The target was the sulfur reduction protein DsrE from the Terrabacteria group, or possibly one domain of it. Its site comprised helical surfaces, including a stretch rich in charged residues, and neighbouring loops. The binder was an antibody Fv, numbered sequentially along each chain; its residues are marked heavy or light, and all others belong to the target. Every structure and binding outcome was predicted, with no experimental affinity measurement behind it.

Target sequence: MTAKLLCVGLHATDDQTLAALPFVTALGAKSGGIDVEIALVGEAVYLMKDEVARSVHGVGFPPLSELLEKTISAEIPIWI

Starting design: VH: EVQLQQFGAELVKPGASVKISCKASGYTFTEYSIDWVKQSHGKSLEWIGDILPYFDLAVYNQKFKGKATLTVDKSSSTAYMELRSLTSEDTAIYYCARSESFTLAHWGQGTSVTVSS VL: DIVMTQSPSSLSVSAGEKVTMSCKSSQSLYNKYYGKDLLAWYQQKPGQPPKLLISGASTRASGVPDRFTGSGSGTDFTLTISSVQAEDLAVYYCQNILKSPGTFGAGTKLELK

Predicted complex (target, then binder):
């Protein structure tokens, strides 16, 4: 039985740094060999729109559009 | 201005390994993925894989697993690709490119790798 | 892997003519989350690396002249050059940017008569 991490996103343009955290956490976990998935709820559902994703850049993180691209490329499931 | 610097040529023997570099400038190196693309003479382009330096996280085309290894050196803003167990089929031009919104918006000039017996 | 099929393999036209080239994917490139077809077009002139022309099937990259137009959806995509100029002599590639691995078509070579 393999432990699995679920990262839950709650934010979008309302807080750009918090919007990035579920993706940053999931990618960090993936790079550490942990099985991970992301769920987006509430305002975070809008991050899946390209224009919203492009407008979000959390402090000290890659732009959200790049985080999302890598999440998809790394085959981390995203649930809405 | 985003720039990716590659060196022009490597001549190597079959069975050896080669490590080619891609020095990035003009942007925050850790925030964008670097992709590697192979172009054999007279043939189309093949995506090898990408690496996001922020996480040191590489993703590979299955075809190139075991052949290519992608790494970064954050302190020098340099990405590397090592090709192992070289054969004549590995003779090609190898590009690095910076991805942006799923596309390869910025390209290096390419490194020509020639494998000769 | 998504197979990208480009046609024709080459085109020979006079300067000033309109050119249309095709790219077909083995499965839909539509991404419902982005509401876009995730396809890119690149131009490669002799001795140069590829250069991004079009993203999202229809969005011109910065600095790309208005004569380049991307269109199509689903599995059928088109690159149009409304009035070909000498500097447009190149090979044009499409790429699936929906799924890993990001596969390329075999290219369409544009030549002047």
């Amino acid at each position: 039985m393999t432990a699995k991490l679920l990262c839950v996103g709650l934010h979008a343009t309302d807080d750009q740094t918090l919007a990035a955290l579920p993706f940053v956490t999931a990618l960090g976990a993936k790079s550490g060999g942990i099985d991970v998935e992301i769920a987006l709820v509430g305002e975070a559902v809008y991050l899946m729109k390209d224009e919203v994703a492009r407008s979000v850049h959390g402090v000290g993180f890659p732009p959200l559009s790049e985080l999302l691209e890598k999440t998809i490329s790394a085959e981390i499931p995203i649930w809405i | 201005e985003v720039q990716l610097q590659q060196f022009g040529a490597e001549l190597v023997k079959p069975g050896a390994s080669v490590k080619i570099s891609c020095k990035a400038s003009g942007y925050t190196f850790t925030e964008y993925s670097i992709d590697w693309v192979k172009q054999s003479h007279g043939k189309s382009l093949e995506w090898i894989g990408d690496i996001l330096p922020y996480f040191d996280l590489a993703v590979y085309n299955q075809k190139f697993k075991g052949k290519a290894t992608l790494t970064v050196d954050k302190s020098s803003s340099t990405a590397y690709m090592e090709l192992r167990s070289l054969t004549s089929e590995d003779t090609a031009i190898y590009y690095c490119a910076r991805s942006e919104s799923f596309t390869l918006a910025h390209w290096g000039q390419g490194t020509s790798v020639t494998v000769s017996s | 892997d998504i197979v990208m099929t480009q046609s024709p393999s080459s085109l020979s036209v006079s300067a000033g003519e309109k050119v249309t080239m095709s790219c077909k994917s083995s499965q839909s490139l539509y991404n419902k989350y982005y509401g876009k077809d995730l396809l890119a077009w690149y131009q490669q002139k002799p001795g140069q690396p590829p250069k991004l022309l079009i993203s999202g099937a229809s969005t011109r990259a910065s600095g790309v002249p208005d004569r380049f137009t991307g269109s199509g959806s689903g599995t059928d995509f088109t690159l149009t050059i409304s009035s070909v100029q000498a500097e447009d002599l190149a090979v044009y590639y499409c790429q699936n940017i929906l799924k890993s691995p990001g596969t390329f078509g075999a290219g369409t070579k544009l030549e002047l008569k």

Initially, heavy CDR-H1 and CDR-H2 covered the F61–P63 loop, and CDR-H2 also reached the V24–S31 helix and K70. CDR-H3 lay along E66–I72, and light CDR-L1 near M48 and target D50. Each mutant was made from, and compared with, the current lead, at first this starting design.

The heavy F55K and S101D mutant was predicted to bind less tightly than the current lead. Heavy F55 had rested against V24, L27, G28 and L67, while heavy S101 had hydrogen-bonded to R54 and the acidic E66. No reliable pose emerged; either new charge could have been unsuitable.

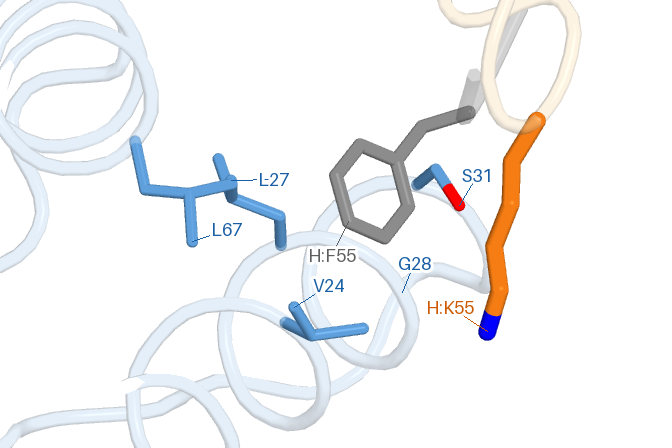
Heavy F55K is shown near V24, L27, G28 and L67, with the old side chain gray, the new one orange and target residues blue. Throughout, dashed lines are the polar contacts of just the one model drawn; some don't hold up in repeat predictions, and the text doesn't count them.

For heavy Y32W with I51S, computed binding was weaker. Heavy Y32 had lain against P63 and E66, whereas heavy I51 had only grazed K70. The mutant could not be placed with confidence, leaving the responsible edit unknown.

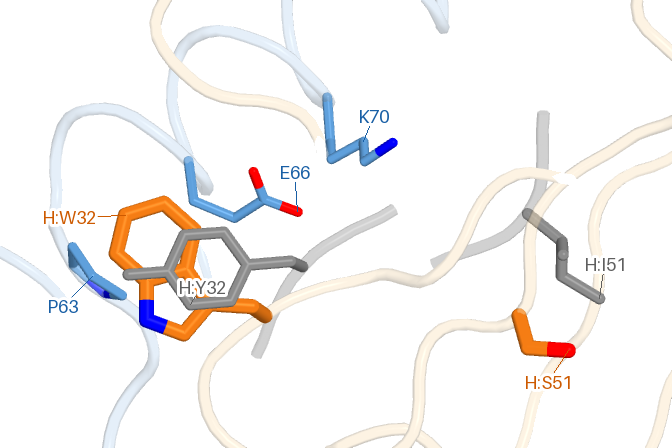
Heavy Y32W and I51S are shown with P63, E66 and K70.

With heavy F102Y and light L38R, the predicted interaction was strengthened, and this mutant became the current lead. Heavy Y102 kept the backbone hydrogen bond to E69 and packed against L68 instead of I72. Light R38 formed a salt bridge with target D50, where leucine had made no lasting contact. That charge pairing plausibly helped, although neither edit was tested alone.

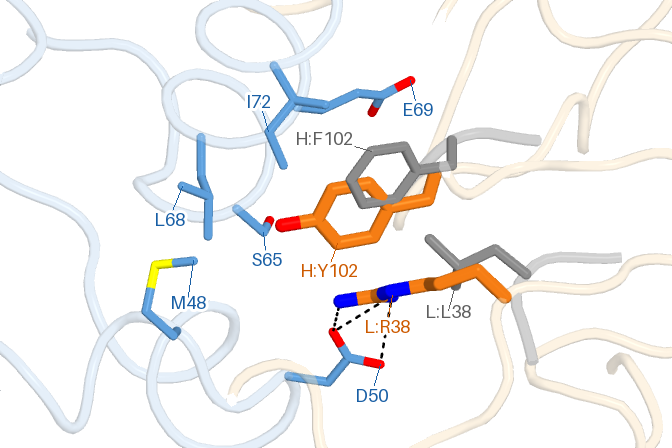
Heavy F102Y and light L38R are shown with target D50, L68, E69 and I72.

The heavy E31R and S99H mutant formed a tighter modelled complex, and both edits were carried forward. In CDR-H1, heavy R31 retained contact with P62 but not P63. Heavy H99 gave up the serine's hydrogen bonds to E66 and E69, while heavy Y102 gained one to target D50. These contacts did not readily explain the improvement.

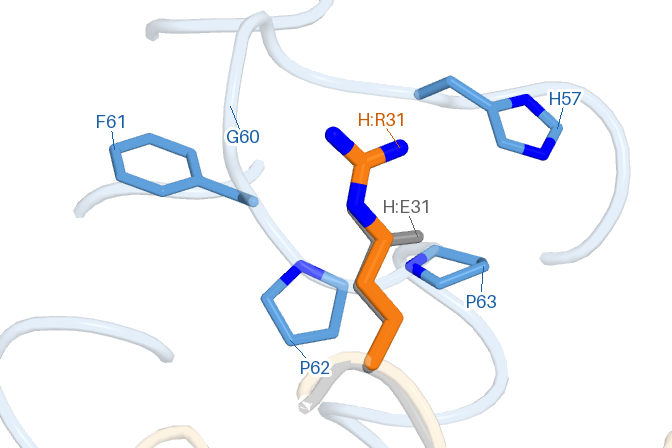
Heavy E31R is shown beside F61, P62 and P63.

Predicted binding of the heavy R31E and Y32R mutant was weaker than that of the current lead. Heavy E31 gained a hydrogen bond to target H57, but heavy R32 scarcely reached P63 and E66, which the tyrosine had covered. Heavy D50 also lost its hydrogen bond to S73. Losing the ring's packing may have contributed.

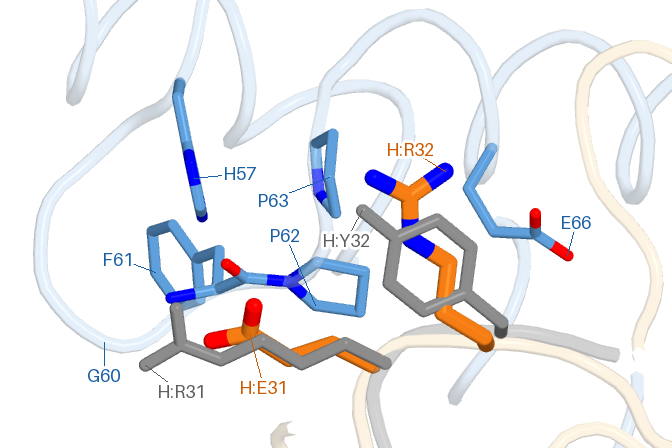
Heavy R31E and Y32R are shown with target H57, P62, P63 and E66.

In the heavy H99S and light P101H mutant, the computed interaction was strengthened, making it the current lead. The restored serine hydrogen-bonded to E69, and light H101 brushed S73, which proline had not steadily contacted. Light Y33 also gained a backbone hydrogen bond with K49. The contributions of the two edits could not be separated.

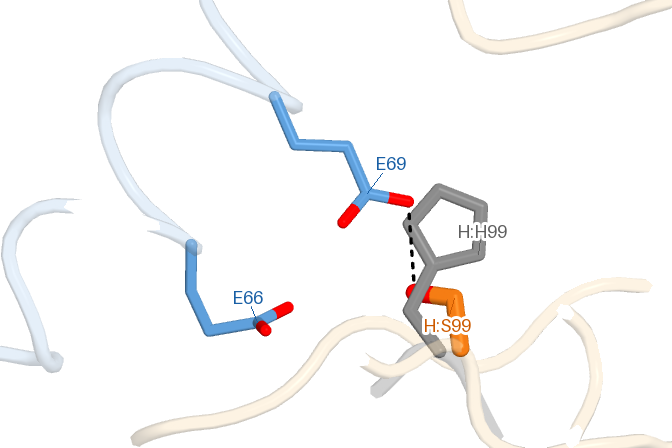
Heavy H99S is shown with E66 and E69.

Heavy L52Y gave a complex predicted to be far less tight. Leucine had packed against K70, and tyrosine reached P62 and L67 as well. However, heavy L57 lost its packing and backbone hydrogen bond with K70, and heavy D50 its bond to S73. The larger ring probably disturbed the fit of CDR-H2.

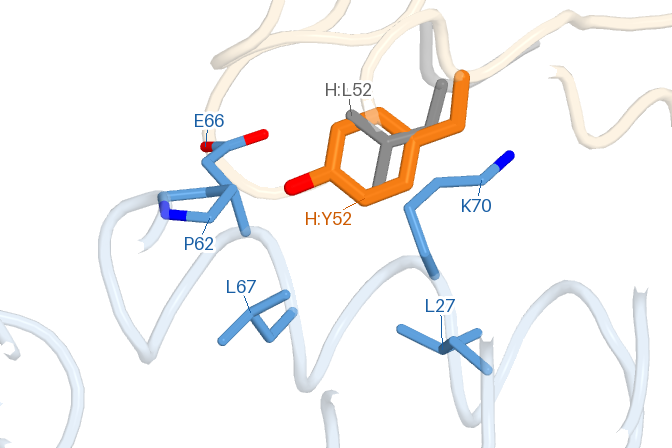
Heavy L52Y is shown with P62, L67 and K70.

For heavy D50E, modelled binding was far weaker, and no dependable pose was found. The aspartate had formed a salt bridge with K70 and hydrogen bonds to K70 and S73. Because glutamate kept the charge but added a methylene, the position appeared to depend on side-chain length.

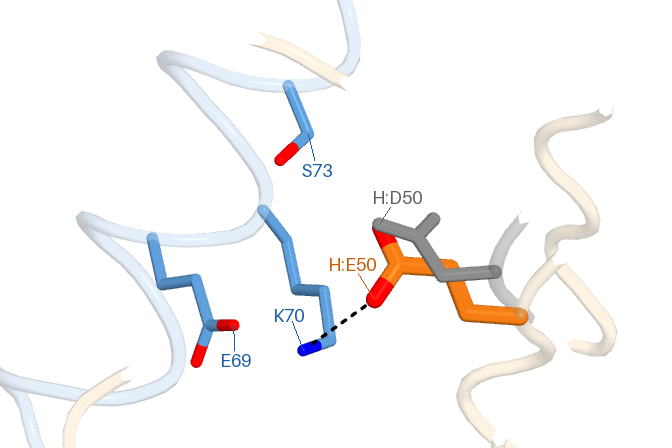
Heavy D50E is shown with K70 and S73.

With light S100Y, the predicted interaction was weakened. This CDR-L3 serine had hydrogen-bonded to the backbone of E69 and sat against S73. Tyrosine held no stable contact, and heavy Y102 lost I72, suggesting that only a small side chain fitted here.

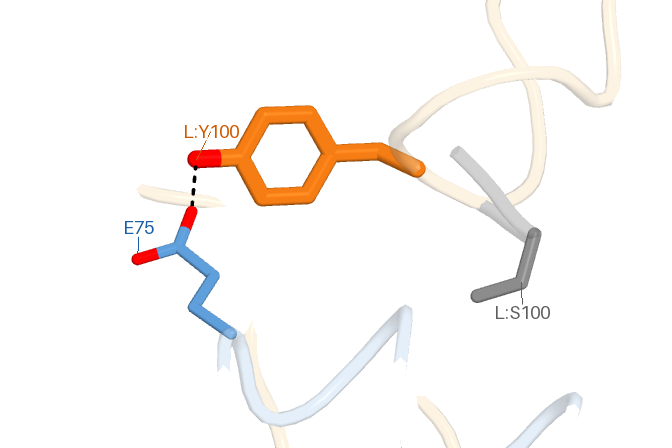
Light S100Y is shown near E75, with the old binder laid onto the new pose.

The heavy R31E and L52Y mutant was predicted to bind far less tightly. Heavy E31 again bonded to target H57, and heavy Y52 added P62 to its contact with K70. Yet heavy D50 again lost S73, and heavy F55 lost L67, consistent with the disturbance seen with heavy L52Y alone.

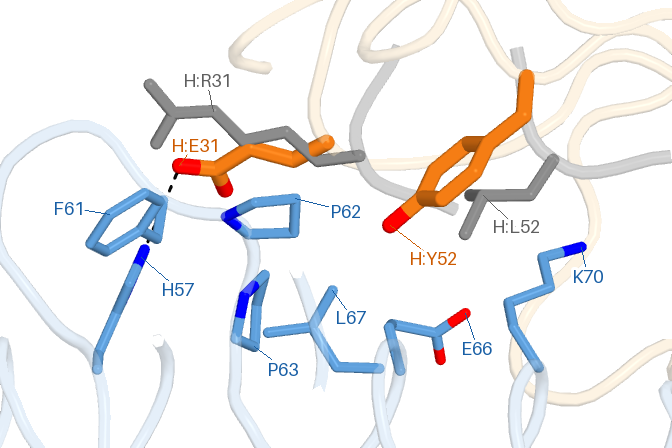
Heavy R31E and L52Y are shown with target H57, P62, L67 and K70.

Computed binding of heavy Y32M with Y54T was far weaker, with no trustworthy pose. Heavy Y32 had covered P63 and E66, and heavy Y54 had covered F61 and P62. Aromatic rings pack well against proline and phenylalanine, so removing both probably deprived this loop of good partners.

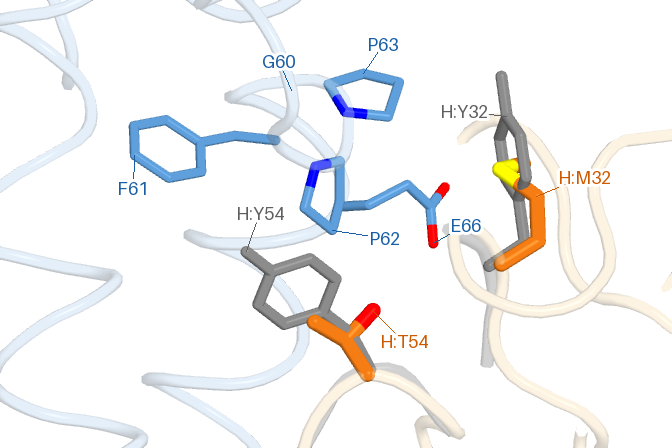
Heavy Y32M and Y54T are shown with F61, P62, P63 and E66.

In the heavy D50E and light Y33W mutant, the predicted interaction was greatly weakened and the pose uncertain. Light Y33 had lain against M48 and I80, its backbone bonded to K49. Since heavy D50E alone had been very damaging, little could be inferred about the tryptophan.

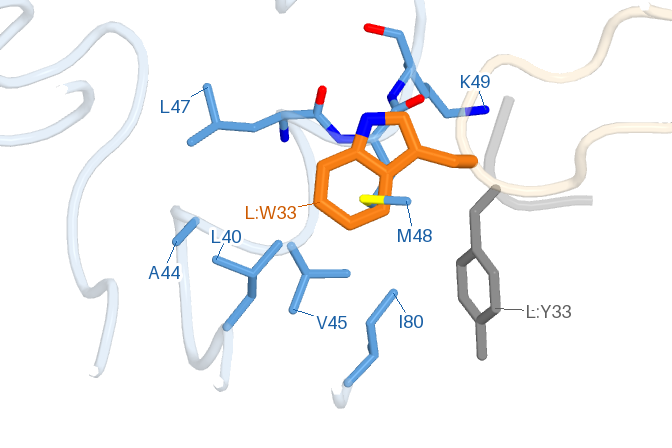
Light Y33W is shown with M48, K49 and I80, the mutant laid onto the earlier design's pose.

The complex with heavy Y54W and light S100K was modelled as less tight. Heavy W54 retained F61 and P62 and added G60, whereas light K100 lost the serine's contacts with E69 and S73. This echoed light S100Y, although the tryptophan could not be cleared.

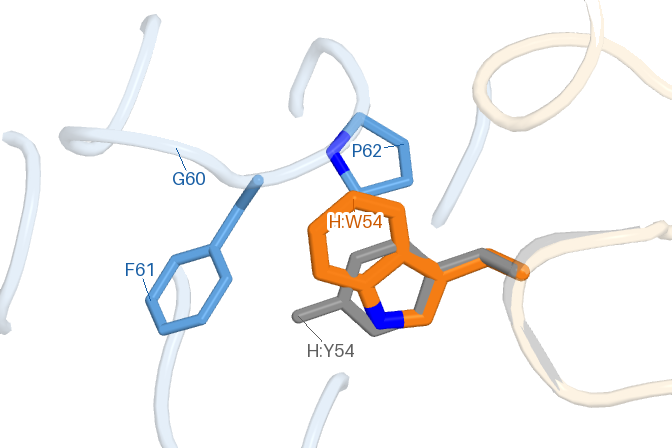
Heavy Y54W is shown with G60, F61 and P62.

For heavy L52Y with light Y33W, predicted binding was far weaker. The edits enlarged residues that had packed against K70 and against M48 and I80, respectively, and no convincing pose resulted. Heavy L52Y could have accounted for the decline by itself.

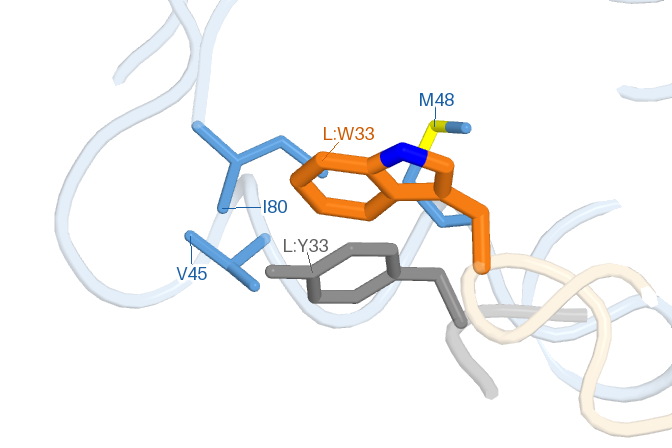
Light Y33W is shown with V45, M48 and I80, the mutant laid onto the earlier design's pose.

With light Y34S, the computed interaction was strengthened, and the mutant became the current lead. Tyrosine had packed against M48, whereas serine sat against target D50. A small polar residue may have suited this acidic neighbour better, but the contacts gave no clear account, since the hydrogen bonds from heavy S99 to E69 and light Y33 to K49 were lost.

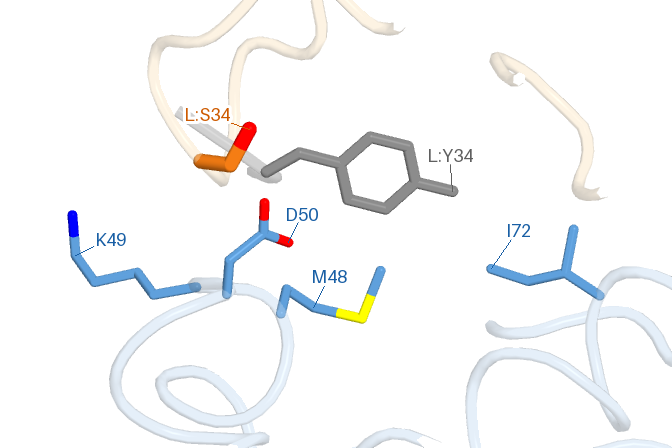
Light Y34S is shown with M48, K49 and target D50.

The light S34Y and H101Y mutant was predicted to bind less tightly. The restored tyrosine exchanged target D50 for M48 and I72, while neither residue at light 101 made a persistent contact. This agreed with a preference for serine at light 34, though the second edit may also have mattered.

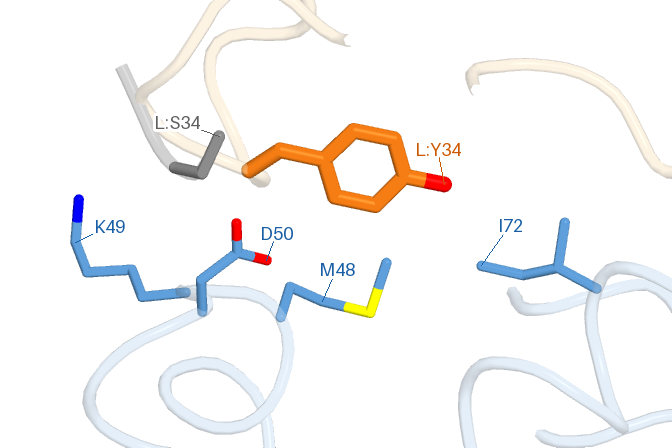
Light S34Y is shown with M48, target D50 and I72.

For heavy R31I, modelled binding was weaker. Isoleucine added P63 to the contact with P62, and heavy Y54 gained a hydrogen bond to the G60 backbone, so the contacts did not explain the loss. Arginine's charge may have complemented the nearby acidic helix at a distance.

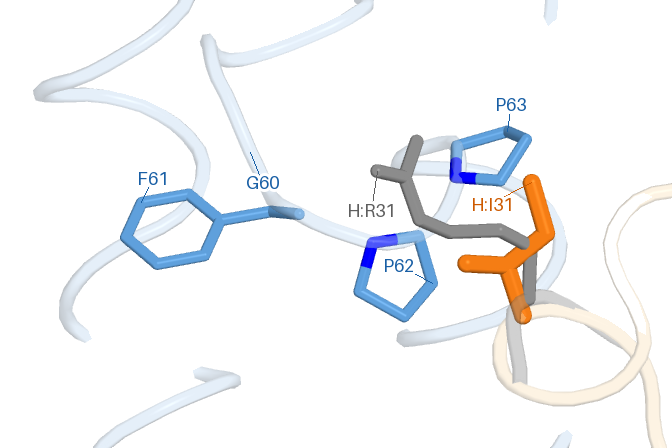
Heavy R31I is shown with G60, F61, P62 and P63.

The best design overall carried heavy E31R and F102Y with light Y34S, L38R and P101H. It had a confidently modelled interface and was predicted to bind far better than the starting design.

Final design: VH: EVQLQQFGAELVKPGASVKISCKASGYTFTRYSIDWVKQSHGKSLEWIGDILPYFDLAVYNQKFKGKATLTVDKSSSTAYMELRSLTSEDTAIYYCARSESYTLAHWGQGTSVTVSS VL: DIVMTQSPSSLSVSAGEKVTMSCKSSQSLYNKYSGKDRLAWYQQKPGQPPKLLISGASTRASGVPDRFTGSGSGTDFTLTISSVQAEDLAVYYCQNILKSHGTFGAGTKLELK

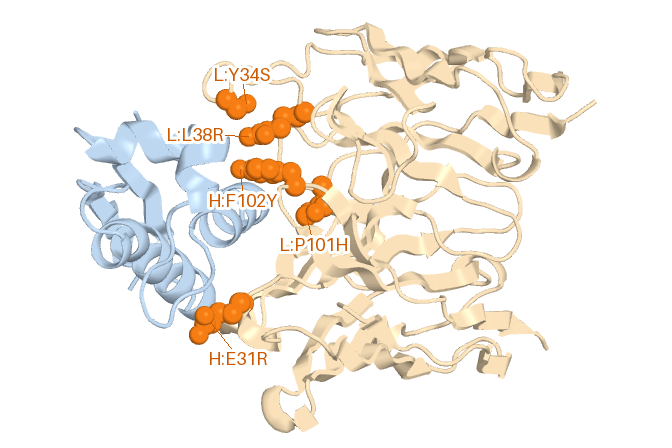
The final complex is shown with the target pale blue, the binder pale orange and side chains differing from the start as orange spheres.

Against this target, the predictions favoured a closely fitted CDR-H2, with a short aspartate at heavy 50 for K70 and S73, and leucine at heavy 52 beside K70. The better designs kept heavy F55 on the hydrophobic patch around L27, heavy Y32 and Y54 against the F61–P63 loop, and light Y33 on M48 and I80, though none was varied alone. They also placed heavy Y102 along E69 and paired light R38 with target D50. Arginine was preferred at heavy 31, and small serines at light 34 and 100. The changes to avoid were lengthening heavy 50, putting a ring at heavy 52, enlarging light 100 and removing both rings from the proline loop. Extra packing at an edited residue did not by itself improve predicted binding, particularly when its neighbours lost their hold on K70 and S73.